# Substitutions in a minibinder against ribosome-binding factor A

Ribosome-binding factor A is a bacterial protein that assists maturation of the small ribosomal subunit. The site considered here combines a helical face of mixed charged and hydrophobic residues with β-strands, loops and further helices.

Target sequence: MATRRAMRLGSQIKEELSLILFQEVRDPRIGLVTVIDVVLTPDLKRSKVYVSITGSPEDRKATLASLERAGKFIRHKLAERLAIRFTPEIVFYLDTSIDYGERIDRLLAEIKSKPESP

Starting sequence of the 71-residue minibinder: HMSEREKRERLFRRMVEILKEKYPGVEVKEKEVGEVLFGKYEVDGKKWYFMVSEDPKALAKHAKKQEEVFQ

In silico complex, binder last:
Amino acid sequence: MATRRAMRLGSQIKEELSLILFQEVRDPRIGLVTVIDVVLTPDLKRSKVYVSITGSPEDRKATLASLERAGKFIRHKLAERLAIRFTPEIVFYLDTSIDYGERIDRLLAEIKSKPESP
Amino acid sequence: HMSEREKRERLFRRMVEILKEKYPGVEVKEKEVGEVLFGKYEVDGKKWYFMVSEDPKALAKHAKKQEEVFQ
Repeated sequence: MATRRAMRLGSQIKEELSLILFQEVRDPRIGLVTVIDVVLTPDLKRSKVYVSITGSPEDRKATLASLERAGKFIRHKLAERLAIRFTPEIVFYLDTSIDYGERIDRLLAEIKSKPESP
Repeated sequence: HMSEREKRERLFRRMVEILKEKYPGVEVKEKEVGEVLFGKYEVDGKKWYFMVSEDPKALAKHAKKQEEVFQ
């Protein structure tokens, strides 16, 4: 029950954040950001926002810092767009395509390498 | 009710509208590959890319190769 509601709200937040970053934030570096996924905590109080940022490591670090500085403004805009009583806190995490795929592949490899013993 | 394809198309169109308002006269090239909609535009001689999908794995797969979609 709570997981399904959290997934619906997460999907809505993902859509609105993508638009907010595109429309309202004027930092040139934020234009290099893709919202990959949004995962809410079960209590719906915190949104984990996974972003992919293109560019050099220095550019990615600077962009993430800009997102974090804009976090209050972004949450305020999100609250304006959502029809809910409490807007979740927003926490940004870097997520790259290679790292995400490698986590899945590593998990599968661990399952294959640990057979059950009698 | 609205399908996942209709939702990503709606979001993509809203993003294109934002770009056209922000940069009058901008041309946005559009392409669909699988479940991902890609956009490309140029402002002040710099090329920018964006993508929309409901599938985080699809987004992660293409995140570093967006410009290759338009080759």

All structures are computer models, and all effects on binding are predicted from them rather than measured. Each variant is made from and compared with the parent sequence, meaning the best design up to that point.

## 1. L to F at position 19

Changing L to F at position 19 is predicted to be deleterious. In the parent sequence, L19 of the binder's first helix rests against target F22. The variant cannot be placed reliably on the target, so a poor fit of the larger ring is only an inference.

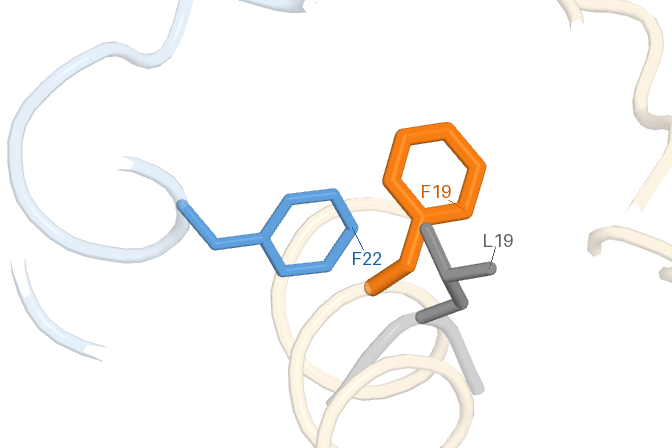
L to F at position 19 beside target F22, with the old side chain gray, the new one orange and the target blue. These views use one predicted model apiece and draw its polar contacts as dashes; only those that persist from model to model count as bonds in the text.

## 2. L to Y at position 19

With L to Y at position 19, predicted affinity decreases sharply. No dependable pose shows what replaces the leucine's contact with target F22. Both aromatic substitutions fare poorly, suggesting limited room, and tyrosine may also bury a polar hydroxyl.

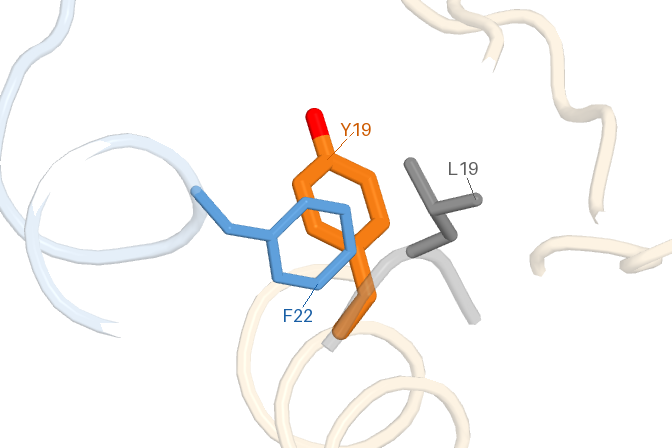
L to Y at position 19, with target F22.

## 3. R to Y at position 14

The substitution R to Y at position 14 is predicted to diminish binding greatly. This first-helix arginine lies against target L19, close to the like charge of target R81. The variant's placement is uncertain, but losing a positive charge near target E15 and E16 may outweigh any relief from repulsion.

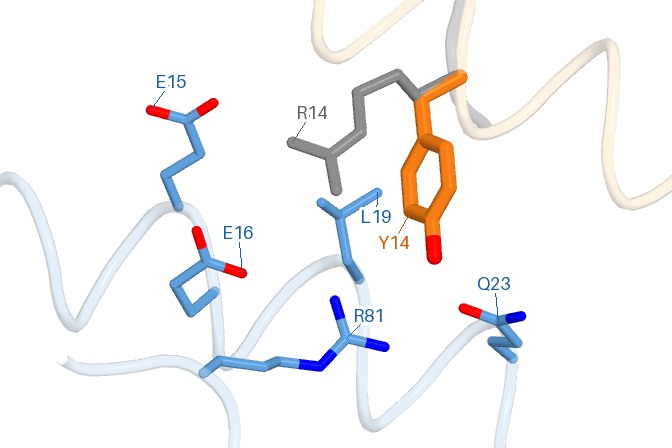
R to Y at position 14, overlaid on the parent pose, with target E15, E16, L19, Q23 and R81.

## 4. L to A at position 11 and A to W at position 60

Together, L to A at position 11 and A to W at position 60 are predicted to be severely damaging. Binder L11, in the first helix, contacts target E15 and L19, while A60, in the second, meets target S97 and Y100. One substitution could leave a gap and the other cause crowding, but no trustworthy pose emerges and their effects cannot be separated.

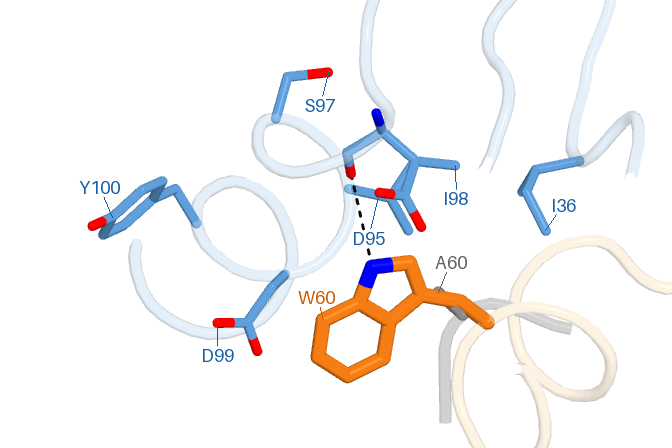
A to W at position 60, with target residues including I36, S97 and Y100.

## 5. L to R at position 11

Predicted affinity decreases steeply on changing L to R at position 11. Although the leucine touches acidic target E15, arginine yields no well-defined complex. The hydrophobic contact with target L19 probably matters more than a possible charge pair.

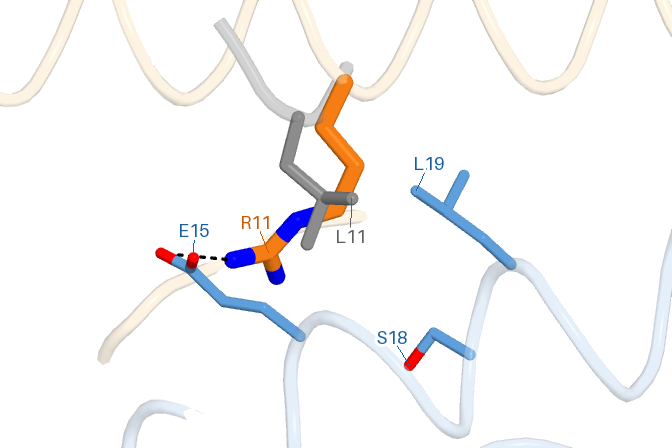
L to R at position 11, with target E15, S18 and L19.

## 6. L to F at position 11

The substitution L to F at position 11 is predicted to diminish binding. Whether the ring keeps the contacts with target E15 and L19 is unresolved. Since phenylalanine is also hydrophobic, leucine's size and shape appear to matter too.

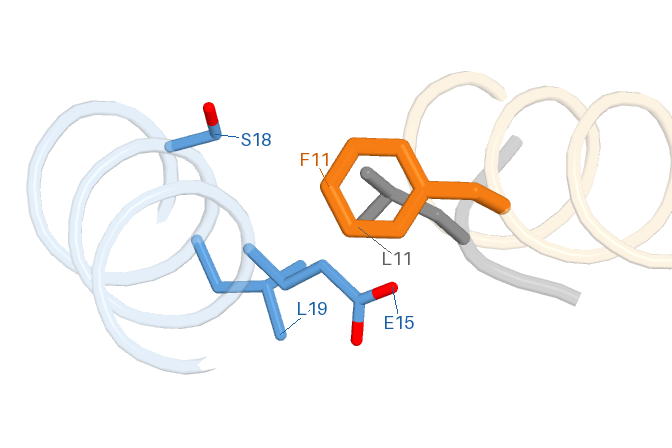
L to F at position 11, with target E15, S18 and L19.

## 7. E to L at position 54 and Q to N at position 66

Combining E to L at position 54 with Q to N at position 66 is predicted to be deleterious. Binder loop residue E54 grazes target K14, whereas Q66, in the third helix, has no persistent partner. Losing an acid near that lysine may be costly, but the variant's pose is uncertain and neither substitution is tested alone.

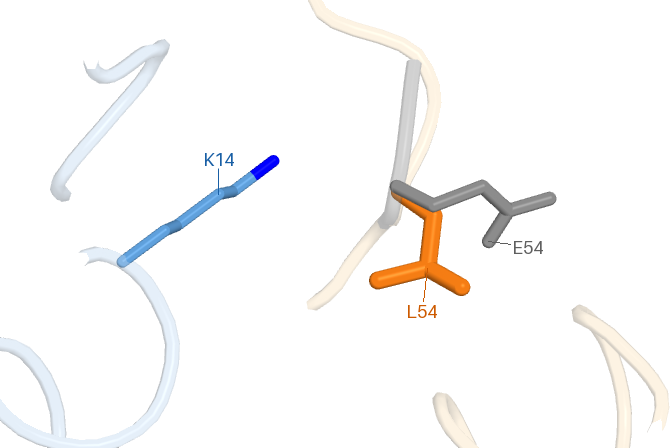
E to L at position 54, with target K14.

## 8. Y to D at position 49

Changing Y to D at position 49 is predicted to be damaging. The tyrosine, in the binder's third strand, has no stable target contact, and aspartate only brushes target L32. These contacts do not explain the loss, although aspartate's low strand propensity might weaken the binder's fold.

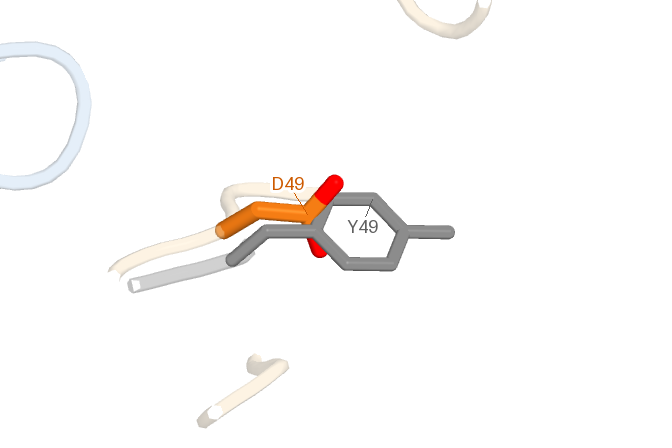
Y to D at position 49, with no target residue near enough to draw.

## 9. W to R at position 48

The substitution W to R at position 48 is predicted to boost binding, and this variant becomes the parent sequence. The third-strand tryptophan lies against target L32, while arginine only skims target P28 and L32. Elsewhere, binder K22 gains a hydrogen bond to the backbone of target F22. The benefit may therefore be indirect, with a more flexible side chain letting the first helix settle differently.

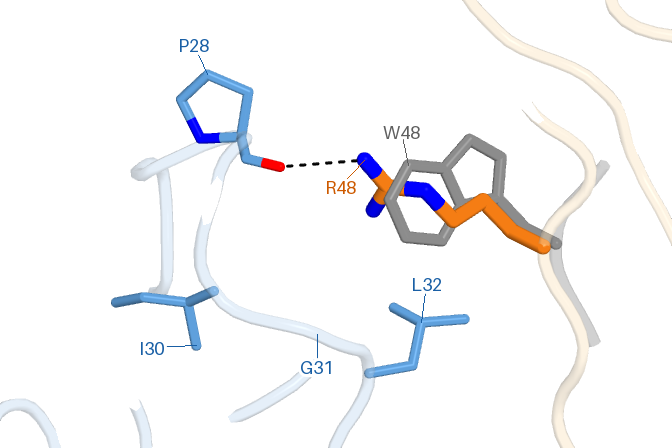
W to R at position 48, with target P28, I30, G31 and L32.

## 10. M to R at position 15

Changing M to R at position 15 is predicted to be strongly deleterious. This first-helix methionine leans on target F22, and the variant has no reliable pose. A charged group is probably hard to accommodate in the nonpolar cluster around that ring.

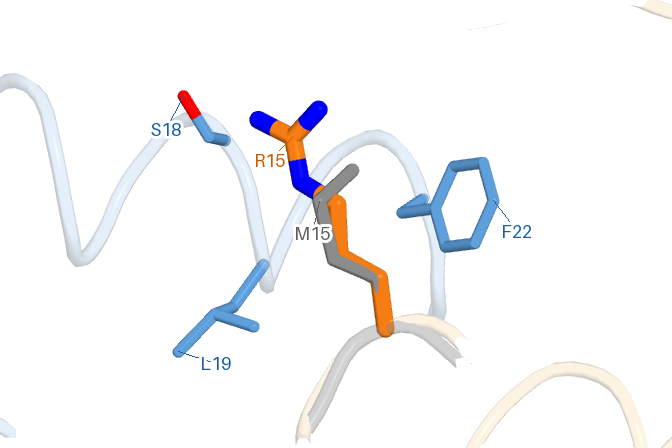
M to R at position 15, overlaid on the parent pose, with target S18, L19 and F22.

## 11. L to F at position 19 and A to P at position 63

With L to F at position 19 and A to P at position 63, predicted affinity decreases greatly. In the parent sequence, L19 meets target F22 and A63 lightly touches target S52 and T54; the new contacts cannot be assigned. Phenylalanine is already unfavorable in the starting background, and proline could distort the second helix, so both may contribute.

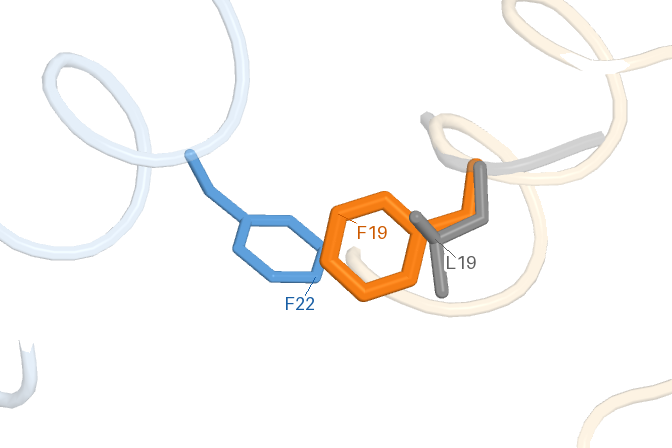
L to F at position 19, overlaid on the parent pose, with target F22.

## 12. M to Q at position 15 and K to Q at position 64

The pair M to Q at position 15 and K to Q at position 64 is predicted to be highly damaging. Binder M15 contacts target F22, and loop residue K64 sits against the similarly charged target R60. No convincing pose results. Polarity beside target F22 may cost more than removing repulsion gains, consistent with variant 10, though neither substitution is isolated.

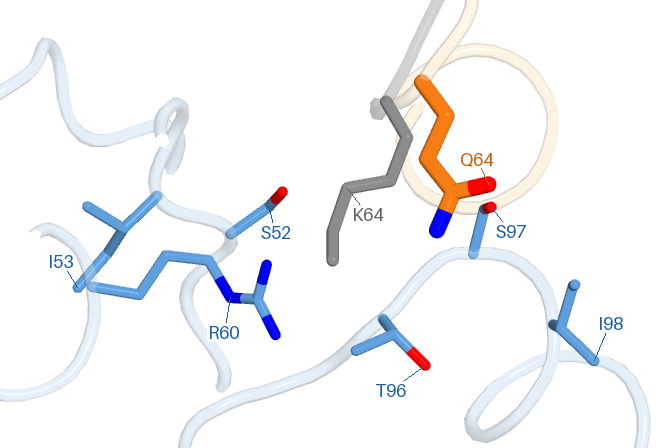
K to Q at position 64, with target residues including S52, R60 and S97.

## 13. K to I at position 57

Changing K to I at position 57 is predicted to be advantageous and is carried forward. In the parent sequence, this second-helix lysine forms a salt bridge with target D105; isoleucine instead nestles against target L107, L108 and I111. Binder P56 also reaches target L107 and binder K64 pairs with target D95, while binder R14 loses its salt bridge to target E15. Burying nonpolar surface plausibly outweighs the lost charge pairs.

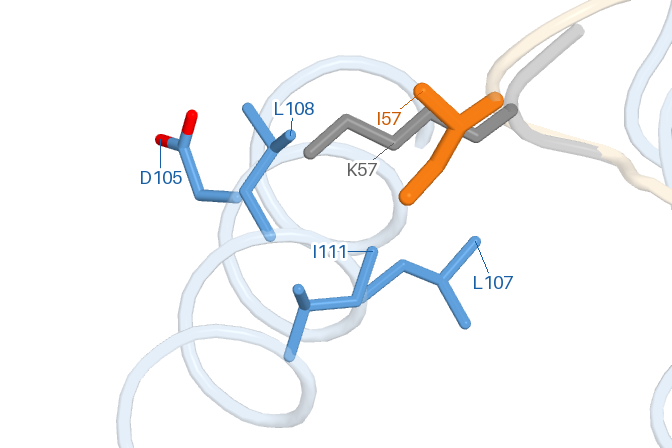
K to I at position 57, with target D105, L107, L108 and I111.

## 14. H to L at position 62

Predicted affinity decreases with H to L at position 62. The second-helix histidine has no lasting target contact, whereas leucine engages target L108 and I111, and binder K61 reaches target I104. However, binder P56 loses target L107, I57 loses target L108, and K64 loses its salt bridge to target D95. The leucine seems to compete with existing contacts for the same hydrophobic patch.

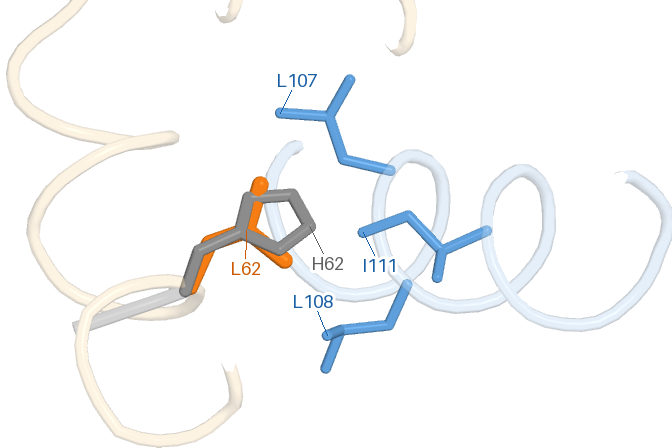
H to L at position 62, with the old binder overlaid on the new pose beside target L107, L108 and I111.

## 15. M to L at position 51

The substitution M to L at position 51 is predicted to be neutral, leaving the parent sequence unchanged. Both side chains contact target T34 from the third strand, as befits a conservative exchange. Binder R14 gains salt bridges to target E15 and E16 while binder K22 loses its hydrogen bond to the target F22 backbone, changes that may offset each other.

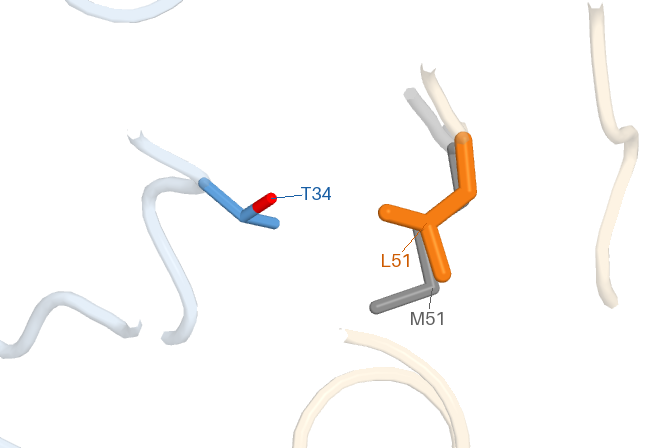
M to L at position 51, with target T34.

## 16. E to D at position 9 and M to L at position 51

Together, E to D at position 9 and M to L at position 51 are predicted to be beneficial, and both enter the parent sequence. Neither acid at position 9, in the first helix, steadily contacts the target, and L51 still meets target T34. Binder L11 shifts from target E15 to S18, and binder R14 pairs with target E15 and E16. The binder's K22 bond to target F22 and its P56 contact with target L107 disappear.

Comparison with variant 15 points to a role for D9, at least alongside L51. The contacts do not explain it, since the same R14 salt bridges appear in that neutral variant.

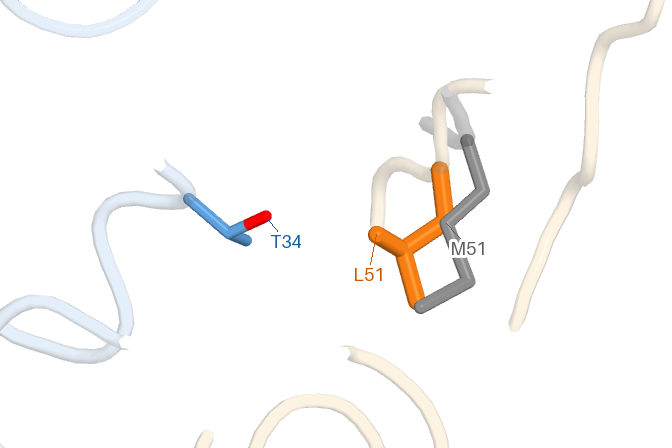
M to L at position 51, shown beside target T34.

## 17. E to K at position 54

Changing E to K at position 54 is predicted to diminish binding severely. The glutamate makes glancing contact with target S11 and K14, and lysine retains only the latter. Repulsion from target K14 is a plausible cause, despite a salt bridge gained between binder K64 and target D95. Variant 7 also removes this acid and fares poorly.

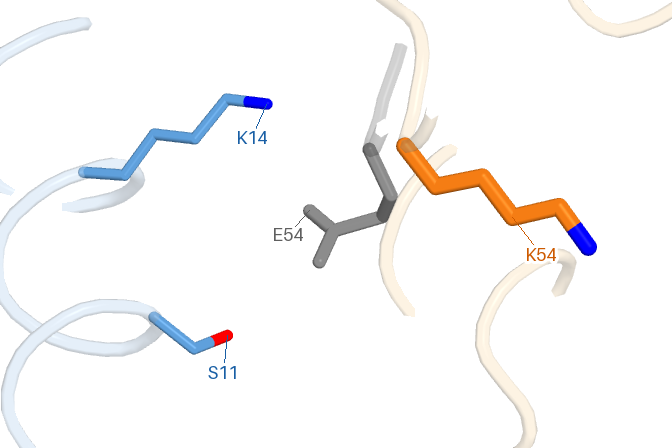
E to K at position 54, with target S11 and K14.

## 18. P to N at position 56

The substitution P to N at position 56 is predicted to be strongly deleterious. The second-helix proline fits against target I36 and D37; asparagine instead hydrogen-bonds to target K14 and contacts target T34 and Y100. The binder shifts, gaining contacts with target R26, L107 and I111, while its L11 and M15 leave target S18 and its L51 leaves target T34. Proline's rigidity may hold a more favorable alignment.

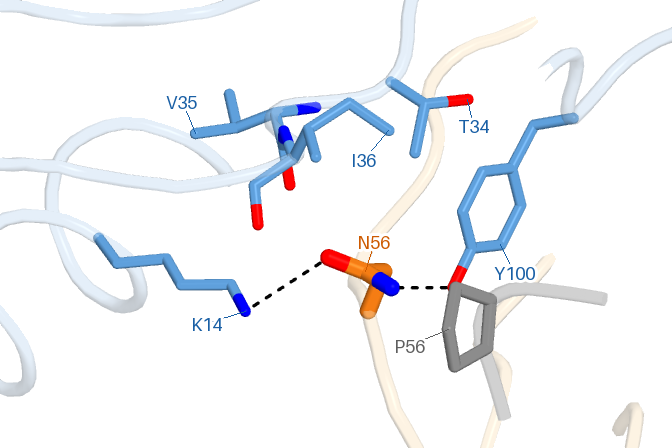
P to N at position 56, with the old binder overlaid on the new pose beside target K14, T34, V35, I36 and Y100.

## The final design and what the predictions favor

The best design is variant 16, which carries E to D at position 9, W to R at position 48, M to L at position 51 and K to I at position 57. Its interface is modelled with confidence, and its predicted binding is far better than that of the starting design.

Final sequence: HMSEREKRDRLFRRMVEILKEKYPGVEVKEKEVGEVLFGKYEVDGKKRYFLVSEDPIALAKHAKKQEEVFQ

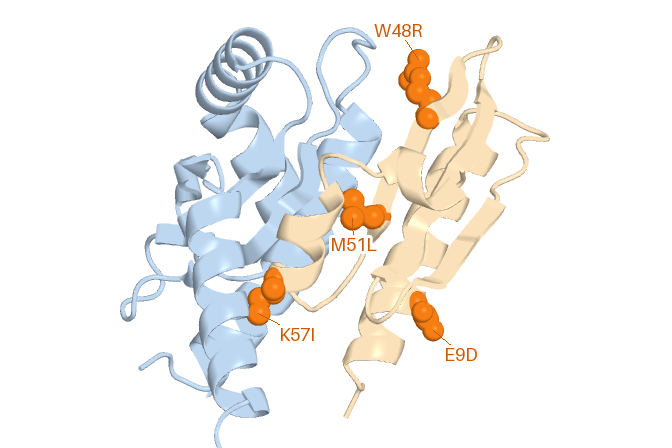
The final complex, with the target pale blue, the binder pale orange and side chains that differ from the start as orange spheres.

The predictions favor a first helix whose nonaromatic, hydrophobic L11, M15, I18 and L19 cover target S18, L19 and F22, supported by binder F50. Positive side chains at binder positions 10 and 14 complement target E15 and E16. Along the target strand, methionine or leucine at position 51 suits target T34, while binder P56 and L59 cover target I36.

At the margins, the predictions prefer arginine to tryptophan at position 48, an acid at 54 and isoleucine to lysine at 57, although the isoleucine's hydrophobic contacts are not evident in the final model. They disfavor aromatic residues at positions 11, 14 and 19, positive charge at 11, 15 and 54, aspartate at 49 and asparagine at 56. They also caution against new hydrophobic contacts that displace existing ones, as leucine does at position 62.